The starting design was a nanobody, modelled with its three CDR loops and part of its framework against the large ribosomal subunit protein eL31 from an unclassified Candidatus Heimdallarchaeota archaeon.

Target sequence: MSEDIKDLDSEIIDQRTVTISFSKPVYGDNVPRRKRTPHALKYLKNIIQRHWDVDNVIIDPEVNRAIWKRGIQYPPRKITVKIIKSEEDSVEVFLAD

Starting nanobody: QVQLVETGGGSVQAGDSLTLSCAASERSFRPYVTGWYRQVPGKEREPVAALRVLLGRENYADSVEGRFTISRDNAKNTMYLRMSSLKPEDTAVYYCAAILFYRGEPAQRYWGQGTQVTVSS

Structure prediction before any mutation:
Amino acid sequence: MSEDIKDLDSEIIDQRTVTISFSKPVYGDNVPRRKRTPHALKYLKNIIQRHWDVDNVIIDPEVNRAIWKRGIQYPPRKITVKIIKSEEDSVEVFLAD
Amino acid sequence: QVQLVETGGGSVQAGDSLTLSCAASERSFRPYVTGWYRQVPGKEREPVAALRVLLGRENYADSVEGRFTISRDNAKNTMYLRMSSLKPEDTAVYYCAAILFYRGEPAQRYWGQGTQVTVSS
């Protein structure tokens, strides 16, 4: 009888779904149009780092693709993500659809 | 909802190898965690192997560590359990499982139908 492996979901410390707006920090600030999409990704990482007090924010490639979908000048105005914390200093970020 | 379909089960001799496959019905399937469980009649399902997909972390039950390997092919939306050095004690119905969520819903576990693995001495 094995006692070493836990249930697949037993290591989740916290999970939350949040919507993050890029309207003010990306479209409303003086961000050059050709830097908008990279800036949106940096903003997303930074705000999650601050709110969850973690050093490592690991973005699922699907989130990156969603932000880049309309190219470098036109990130979405907002994005809804699922944030899962399973380690003390790391969170994983997924599309919430 | 996603449906998981296992293949690759069968009867083998002790010491043989066998690879189980689990295909997902959705092309954009991105589980948070995927894994394999097994069940012997009269006992509860027990975890065998798990994979944290984004992190790449693998976990194994003590009874299979060193003999079994879990993996995933992102391009094919297929999960695998490579089983080597099989023992009669590994005889069970093997289920693949995944943890994922849909918009507005908490993460949930989804199960395959199971595939029989029988190991003869």
């Amino acid at each position: 009888m094995s006692e070493d492996i836990k249930d697949l979901d037993s290591e989740i410390i916290d999970q939350r779904t949040v919507t993050i707006s890029f309207s003010k920090p990306v479209y409303g600030d003086n961000v050059p149009r050709r830097k908008r999409t990279p800036h949106a990704l940096k903003y997303l990482k930074n705000i999650i780092q601050r709110h969850w007090d973690v050093d490592n924010v690991i973005i699922d490639p699907e989130v990156n693709r969603a932000i880049w979908k309309r190219g470098i000048q036109y990130p979405p105005r907002k994005i809804t993500v699922k944030i899962i914390k399973s380690e003390e200093d790391s969170v994983e970020v997924f599309l919430a659809d | 909802q996603v449906q998981l379909v296992e293949t690759g089960g069968g009867s083998v001799q002790a010491g043989d190898s066998l690879t189980l496959s689990c295909a997902a019905s959705e092309r954009s399937f991105r589980p948070y965690v995927t894994g394999w469980y097994r069940q012997v009649p009269g006992k509860e399902r027990e975890p065998v192997a798990a994979l944290r997909v984004l992190l790449g972390r693998e976990n194994y039950a003590d009874s299979v560590e060193g003999r079994f390997t879990i993996s995933r092919d992102n391009a094919k939306n297929t999960m695998y359990l490579r089983m080597s050095s099989l023992k009669p004690e590994d005889t069970a119905v093997y289920y693949c499982a995944a943890i994922l969520f849909y918009r507005g819903e908490p993460a949930q576990r989804y199960w395959g139908q199971g595939t029989q693995v029988t190991v003869s001495s």

Residues are numbered sequentially along each chain, not by an antibody scheme. All structures and binding effects described here were computed, and none was measured.

The binder's Tyr32 (CDR1), Leu54 (CDR2) and Phe101 (CDR3) gathered around the target's Phe94, on a strand surface that also presented Ile58 and Ile84. Binder residues Val33, Tyr37 and Ile99 met the target's Leu8, in a short helix. Around these nonpolar contacts, the binder's Arg30, Arg52, Arg57 and Arg109 formed salt bridges with acidic target side chains. Each variant below carried mutations in the binder and was compared with its parent, the best design up to that point.

Arg109→Val, in CDR3, gave a predicted binder about equal to the parent. Arginine had paired with the target's Asp7 and Asp9, whereas valine made no lasting contact. New hydrogen bonds elsewhere, including those from the binder's Tyr32 to the target's Ser86 and Glu92, may have offset the loss. The mutation was not kept.

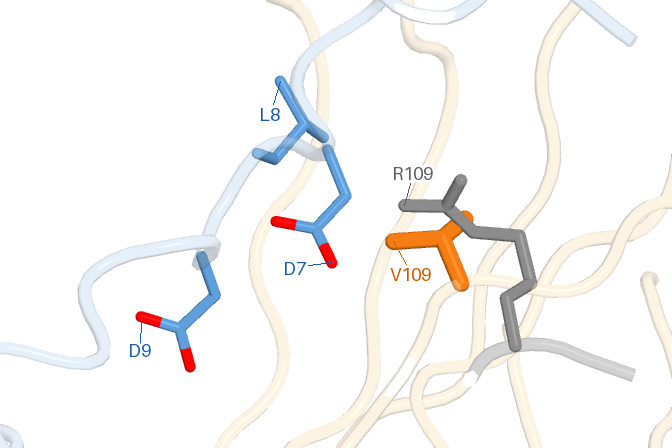
Arg109→Val beside target Asp7, Leu8 and Asp9, with the old side chain gray, the new one orange and target residues blue. Dashes in these pictures mark polar contacts in a single prediction; some don't hold up in repeat predictions, and the text doesn't count them.

Leu54→Tyr made a poorer predicted binder. The CDR2 leucine had nestled against the target's Ile58, Asp60, Glu92 and Phe94, and with tyrosine the complex could not be modelled reliably. A longer, rigid ring may not fit a space that suited a compact aliphatic group.

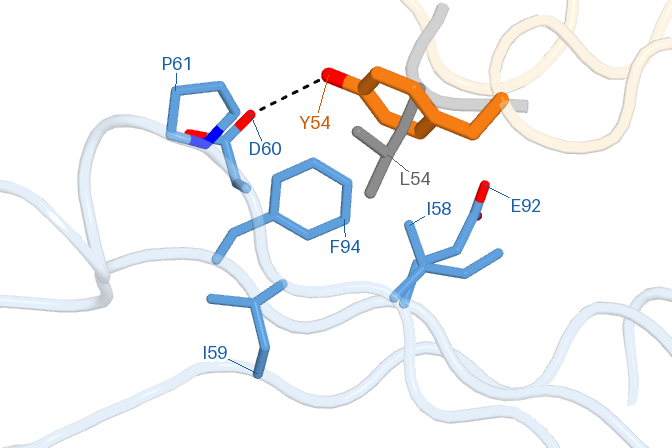
Leu54→Tyr with target Ile58, Asp60, Glu92 and Phe94.

The double mutation Val33→Phe and Arg52→Asn also yielded a poorer predicted binder, of uncertain placement. Valine had touched the target's Leu8, while the CDR2 arginine had paired with target Glu11 and hydrogen-bonded to Ser86. Crowding by the ring or loss of the long cationic side chain could each explain the result.

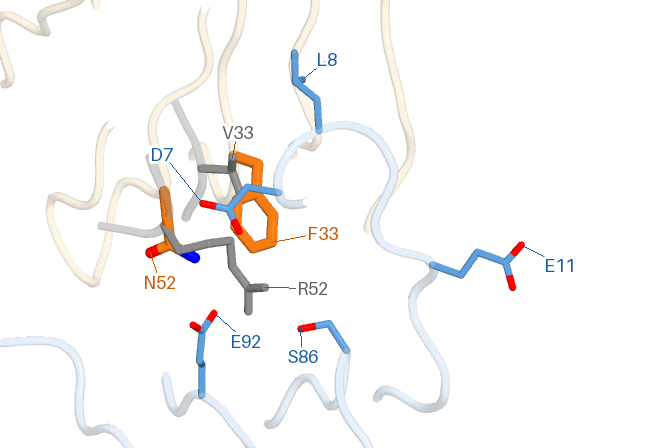
Val33→Phe and Arg52→Asn near target Leu8, Glu11 and Ser86.

With Arg109→His, the nanobody was a poorer predicted binder. It had no dependable binding geometry. Histidine is shorter than arginine and mostly neutral, so it would replace the salt bridges to target Asp7 and Asp9 poorly. Yet valine had given those up without penalty, so lost charge alone was not a sufficient explanation.

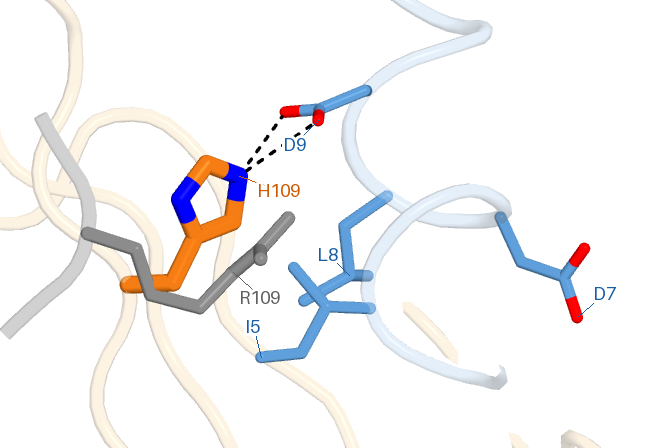
Arg109→His near target Asp7, Leu8 and Asp9.

Tyr32→Lys was a poorer predicted binder than the starting design. Tyrosine had covered the target's Ile12, Ile84 and Phe94, and the lysine variant settled into no trustworthy arrangement. In this parent, a slender, charged chain apparently could not stand in for a broad ring on nonpolar surface.

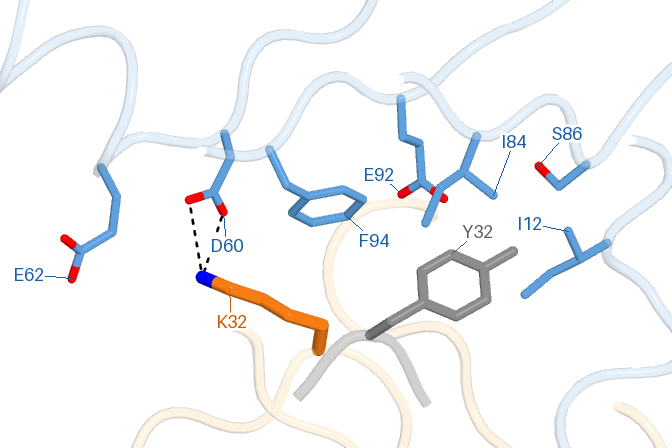
Tyr32→Lys with target Ile12, Ile84 and Phe94.

Leu55→Ile produced a far better predicted binder. Leucine had touched the target's Ile58 and Glu92, and isoleucine kept only Ile58. Elsewhere, the binder's Tyr32 replaced Arg52 as hydrogen-bond partner of target Ser86, and its Phe101 reached target Ile84. Branching closer to the backbone may have reseated CDR2, although these small shifts hardly accounted for so large a gain. This variant became the parent.

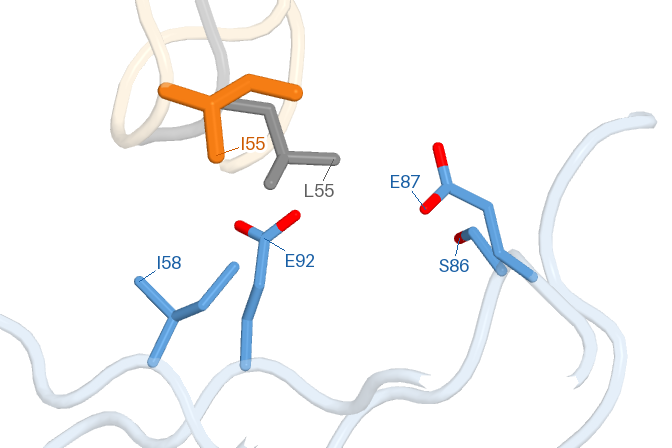
Leu55→Ile beside target Ile58 and Glu92.

Gln108→Glu, in CDR3, left a far poorer predicted binder. The glutamine had no persistent target contact, yet its replacement left the binding mode unresolved. Added negative charge may be unwelcome near so acidic a target surface, or may have disturbed the loop. No direct contact explained it.

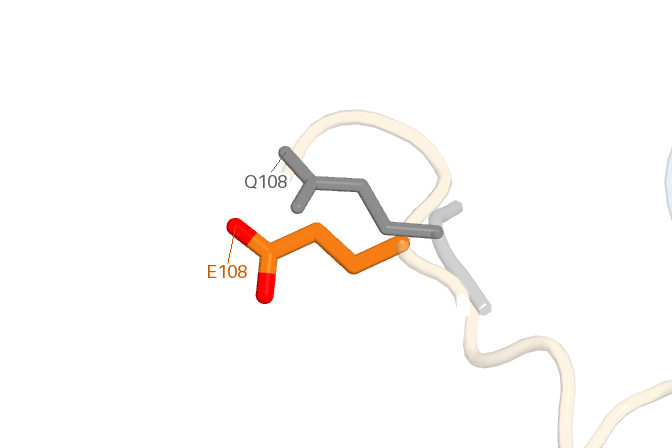
Gln108→Glu laid onto the parent's pose, with no target residue close enough to draw.

The Ala107→Pro variant was a poorer predicted binder. The backbone of this CDR3 alanine had hydrogen-bonded to the target's Gln15. Proline, which has no amide hydrogen, merely rested against target Ile12 and Gln15, and the backbone bond from the binder's Glu105 to target Lys82 also disappeared. The added surface contact seemed not to repay the lost hydrogen bonds.

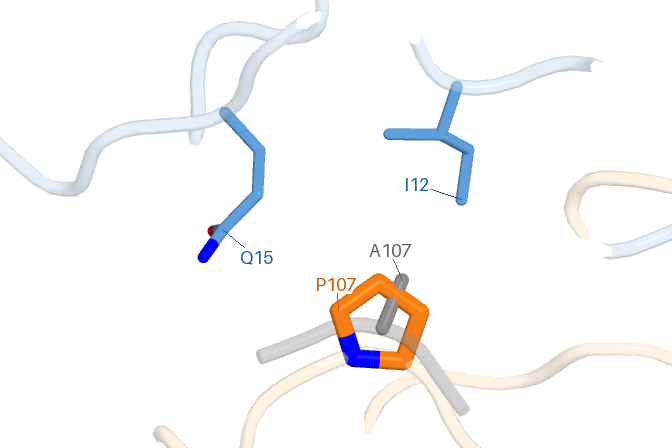
Ala107→Pro with target Ile12 and Gln15.

A far poorer predicted binder came of Phe101→Lys. The ring had lain against the target's Lys82, Ile84 and Phe94, and without it no reliable complex emerged. Lysine would remove aromatic surface and bring a positive charge toward target Lys82, both plausible costs.

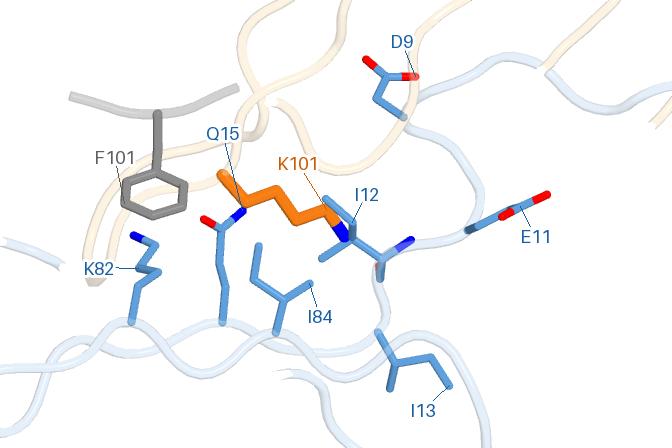
Phe101→Lys laid onto the parent's pose, near target Ile12, Lys82 and Ile84.

Together, Thr34→Trp and Pro106→Thr gave a poorer predicted binder. Neither side chain at binder position 34 engaged the target, while threonine at 106 lost the proline's glancing contact with target Gln15 and Lys82. Such slight contacts explained little. The bulky tryptophan or a looser CDR3 may have altered the nanobody's own shape.

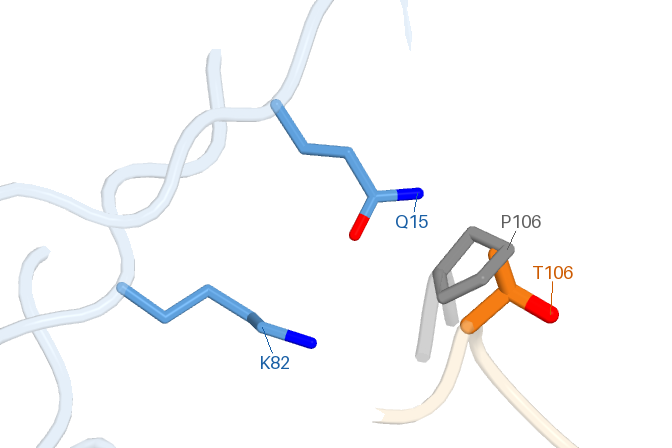
Pro106→Thr beside target Gln15 and Lys82.

Arg30→Asn combined with Phe101→Met made a far poorer predicted binder. Its position on the target was uncertain. The pair removed both a CDR1 salt bridge to target Asp60 and the ring lying on target Ile84 and Phe94. Flexible methionine may be a poor substitute for a flat ring, but the two effects could not be separated.

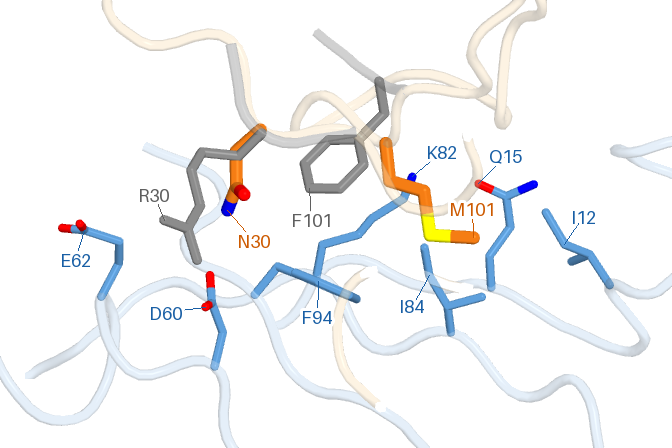
Arg30→Asn and Phe101→Met laid onto the parent's pose, near target Asp60, Lys82, Ile84 and Phe94.

Pro31→Val, in CDR1, was a better predicted binder. Neither residue held a contact with the target, so the effect was presumably indirect, perhaps through a less constrained backbone. The binder's Tyr32 now leaned on target Ser86, Tyr37 hydrogen-bonded to target Asp9, and Ala50 met target Leu8, although Arg109 let go of target Asp7. The variant, which retained Ile55, became the parent.

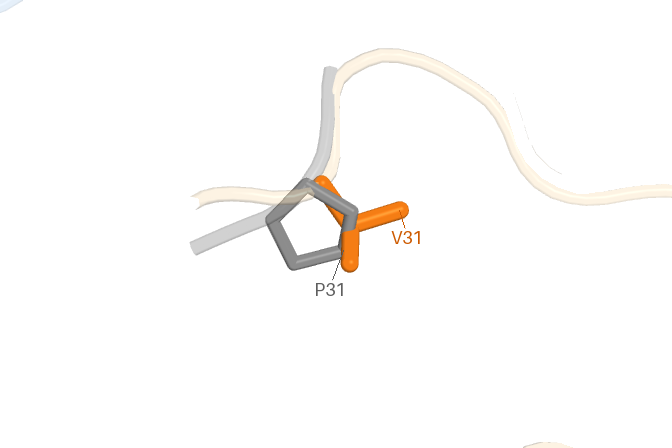
Pro31→Val, with no target residue close enough to draw.

Introducing Leu54→Asp and Phe101→Asp resulted in a far poorer predicted binder. No credible placement was found. Both original side chains had touched the target's Phe94, and carboxylates would be costly to bury there. At binder position 54, the charge would also face target Asp60 and Glu92. Either mutation might have been enough.

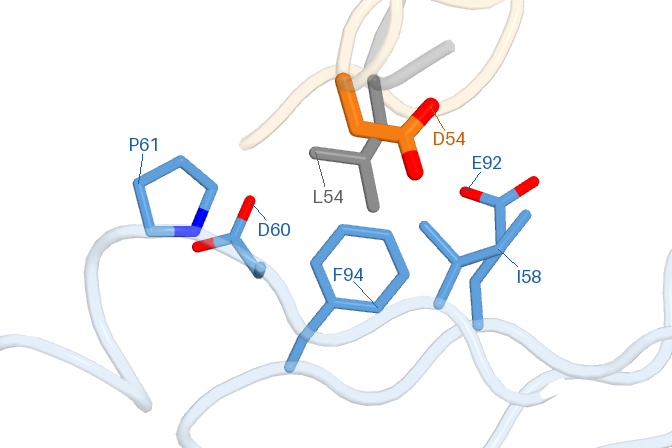
Leu54→Asp among target Ile58, Asp60, Glu92 and Phe94.

Ala107→Asn was a far poorer predicted binder as well. Asparagine hydrogen-bonded to the target's Lys82 in place of alanine's backbone bond to target Gln15, and the binder's Tyr32 lost its hold on target Ser86 and Glu92. As with proline, a larger residue here appeared to shift the interface at a cost that its new contact did not cover.

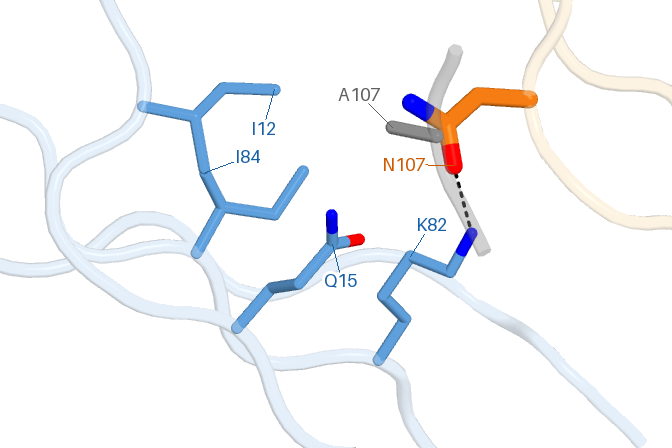
Ala107→Asn near target Gln15 and Lys82.

Tyr32→Lys, now made in the parent carrying Val31 and Ile55, gave a comparable predicted binder. Lysine gave up tyrosine's contacts with target Ile12, Ser86 and Phe94, but stayed against Ile84 and formed salt bridges with target Asp7 and Glu92. The binder's Arg52 and Arg57 also paired with target Asp4. Charge pairing may have compensated in this background, unlike in the starting design. The parent was retained.

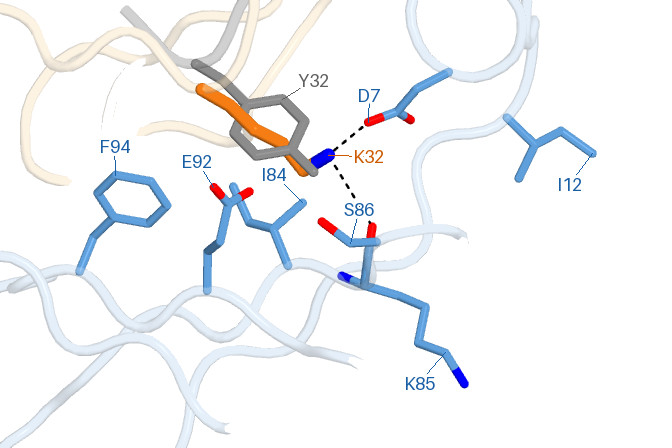
Tyr32→Lys with target Asp7, Ile12, Ile84, Glu92 and Phe94.

Arg30→Thr with Tyr102→Arg made a far better predicted binder. Threonine exchanged the salt bridge to target Asp60 for contact with target Phe94, while CDR3 position 102 had no stable partner before or after. The binder's Tyr32 left target Ser86 and hydrogen-bonded to the backbone of target Glu11, a residue that the binder's Val33 now touched too. Closer seating of CDR1 or the relocated positive charge may have helped, but neither mutation was tested alone. Both passed into the new parent.

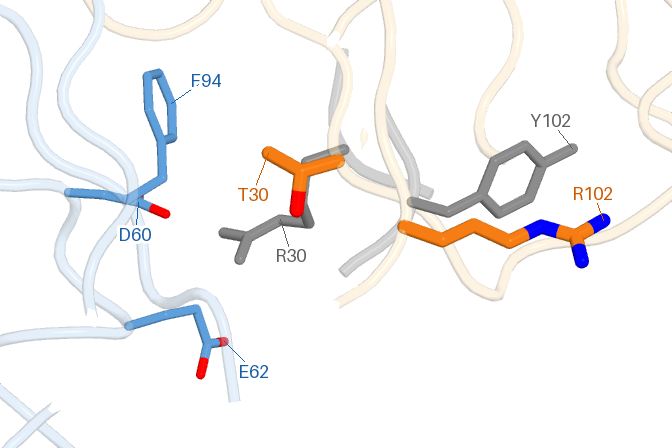
Arg30→Thr and Tyr102→Arg, with target Asp60, Glu62 and Phe94.

Ala98→Phe gave a poorer predicted binder. Alanine, at the base of CDR3, had just grazed the target's Leu8, and the ring found no lasting target partner. The binder's Tyr32 and Tyr37 lost their hydrogen bonds to the backbone of target Glu11 and Leu8, respectively, suggesting that the bulk displaced this part of the target.

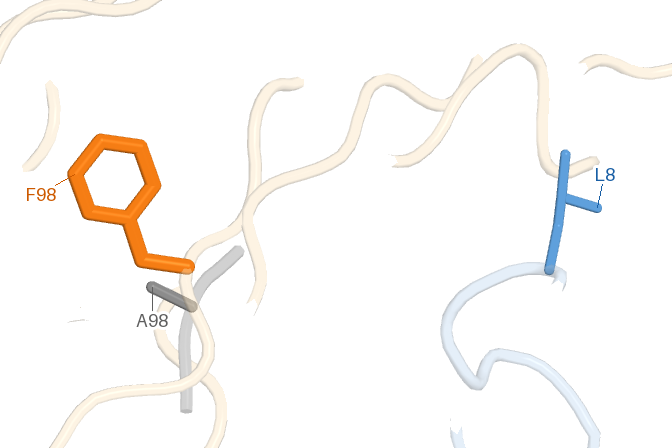
Ala98→Phe near target Leu8.

After Asn59→Thr, the nanobody was neither a better nor a poorer predicted binder. Both CDR2 side chains lay against the target's Ile5, a contact that seemed to accept either small polar residue. The parent stayed unchanged.

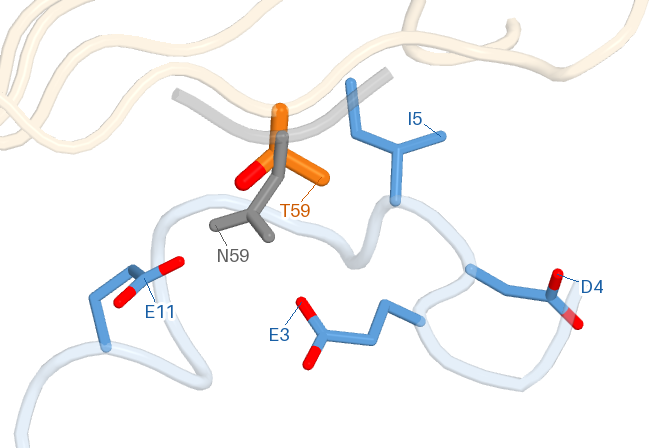
Asn59→Thr beside target Asp4 and Ile5.

Arg109→Leu gave much the same predicted binder as the parent and was not adopted. Leucine traded the salt bridges to target Asp7 and Asp9 for nonpolar contact with target Leu8. As the valine variant had suggested, those ion pairs seemed dispensable, perhaps because pairing with an exposed carboxylate gains little over pairing with water.

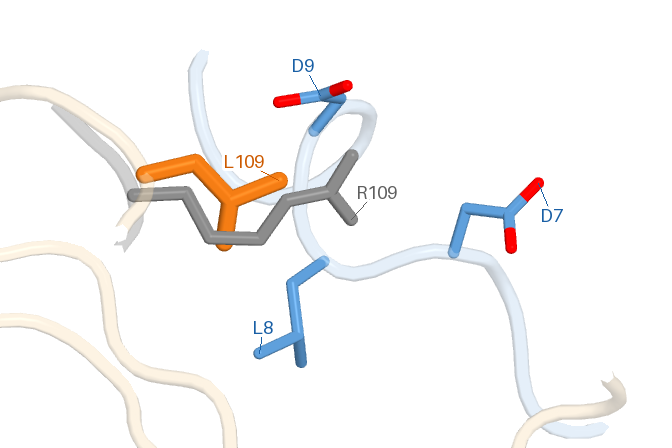
Arg109→Leu with target Asp7, Leu8 and Asp9.

The best design overall carried Arg30→Thr, Pro31→Val, Leu55→Ile and Tyr102→Arg. It was a far better predicted binder than the starting nanobody, and its interface was modelled with confidence.

Final nanobody: QVQLVETGGGSVQAGDSLTLSCAASERSFTVYVTGWYRQVPGKEREPVAALRVLIGRENYADSVEGRFTISRDNAKNTMYLRMSSLKPEDTAVYYCAAILFRRGEPAQRYWGQGTQVTVSS

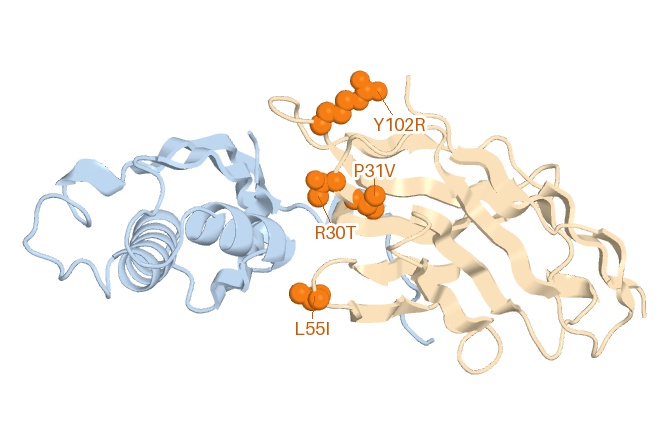
The whole final complex, with the target pale blue, the binder pale orange and the side chains that differ from the start as orange spheres.

Against this target, the predictions favored well-fitted nonpolar cover for the strand surface of Ile58, Ile84 and Phe94. On the binder, that meant leucine at 54, isoleucine at 55 and phenylalanine at 101, with tyrosine at 32, where lysine was tolerated in only one of two backgrounds. Valine at 31 was preferred to proline, and threonine at 30 was favored in company with arginine at 102.

The favored design also held the target's N-terminal stretch, with binder Tyr37 and Ile99 on Leu8 and Pro47 on Ile5, although these positions were never varied. Binder Arg52 and Arg57 paired with the target's glutamates, but not every salt bridge appeared necessary: position 109 accepted valine or leucine, though not histidine. In CDR3, small alanines were preferred at 98 and at 107, where the backbone bonded to target Gln15. The predictions argued against extra bulk at binder positions 54, 98 and 107, against a charged replacement for Phe101, and against new carboxylates near this already acidic surface.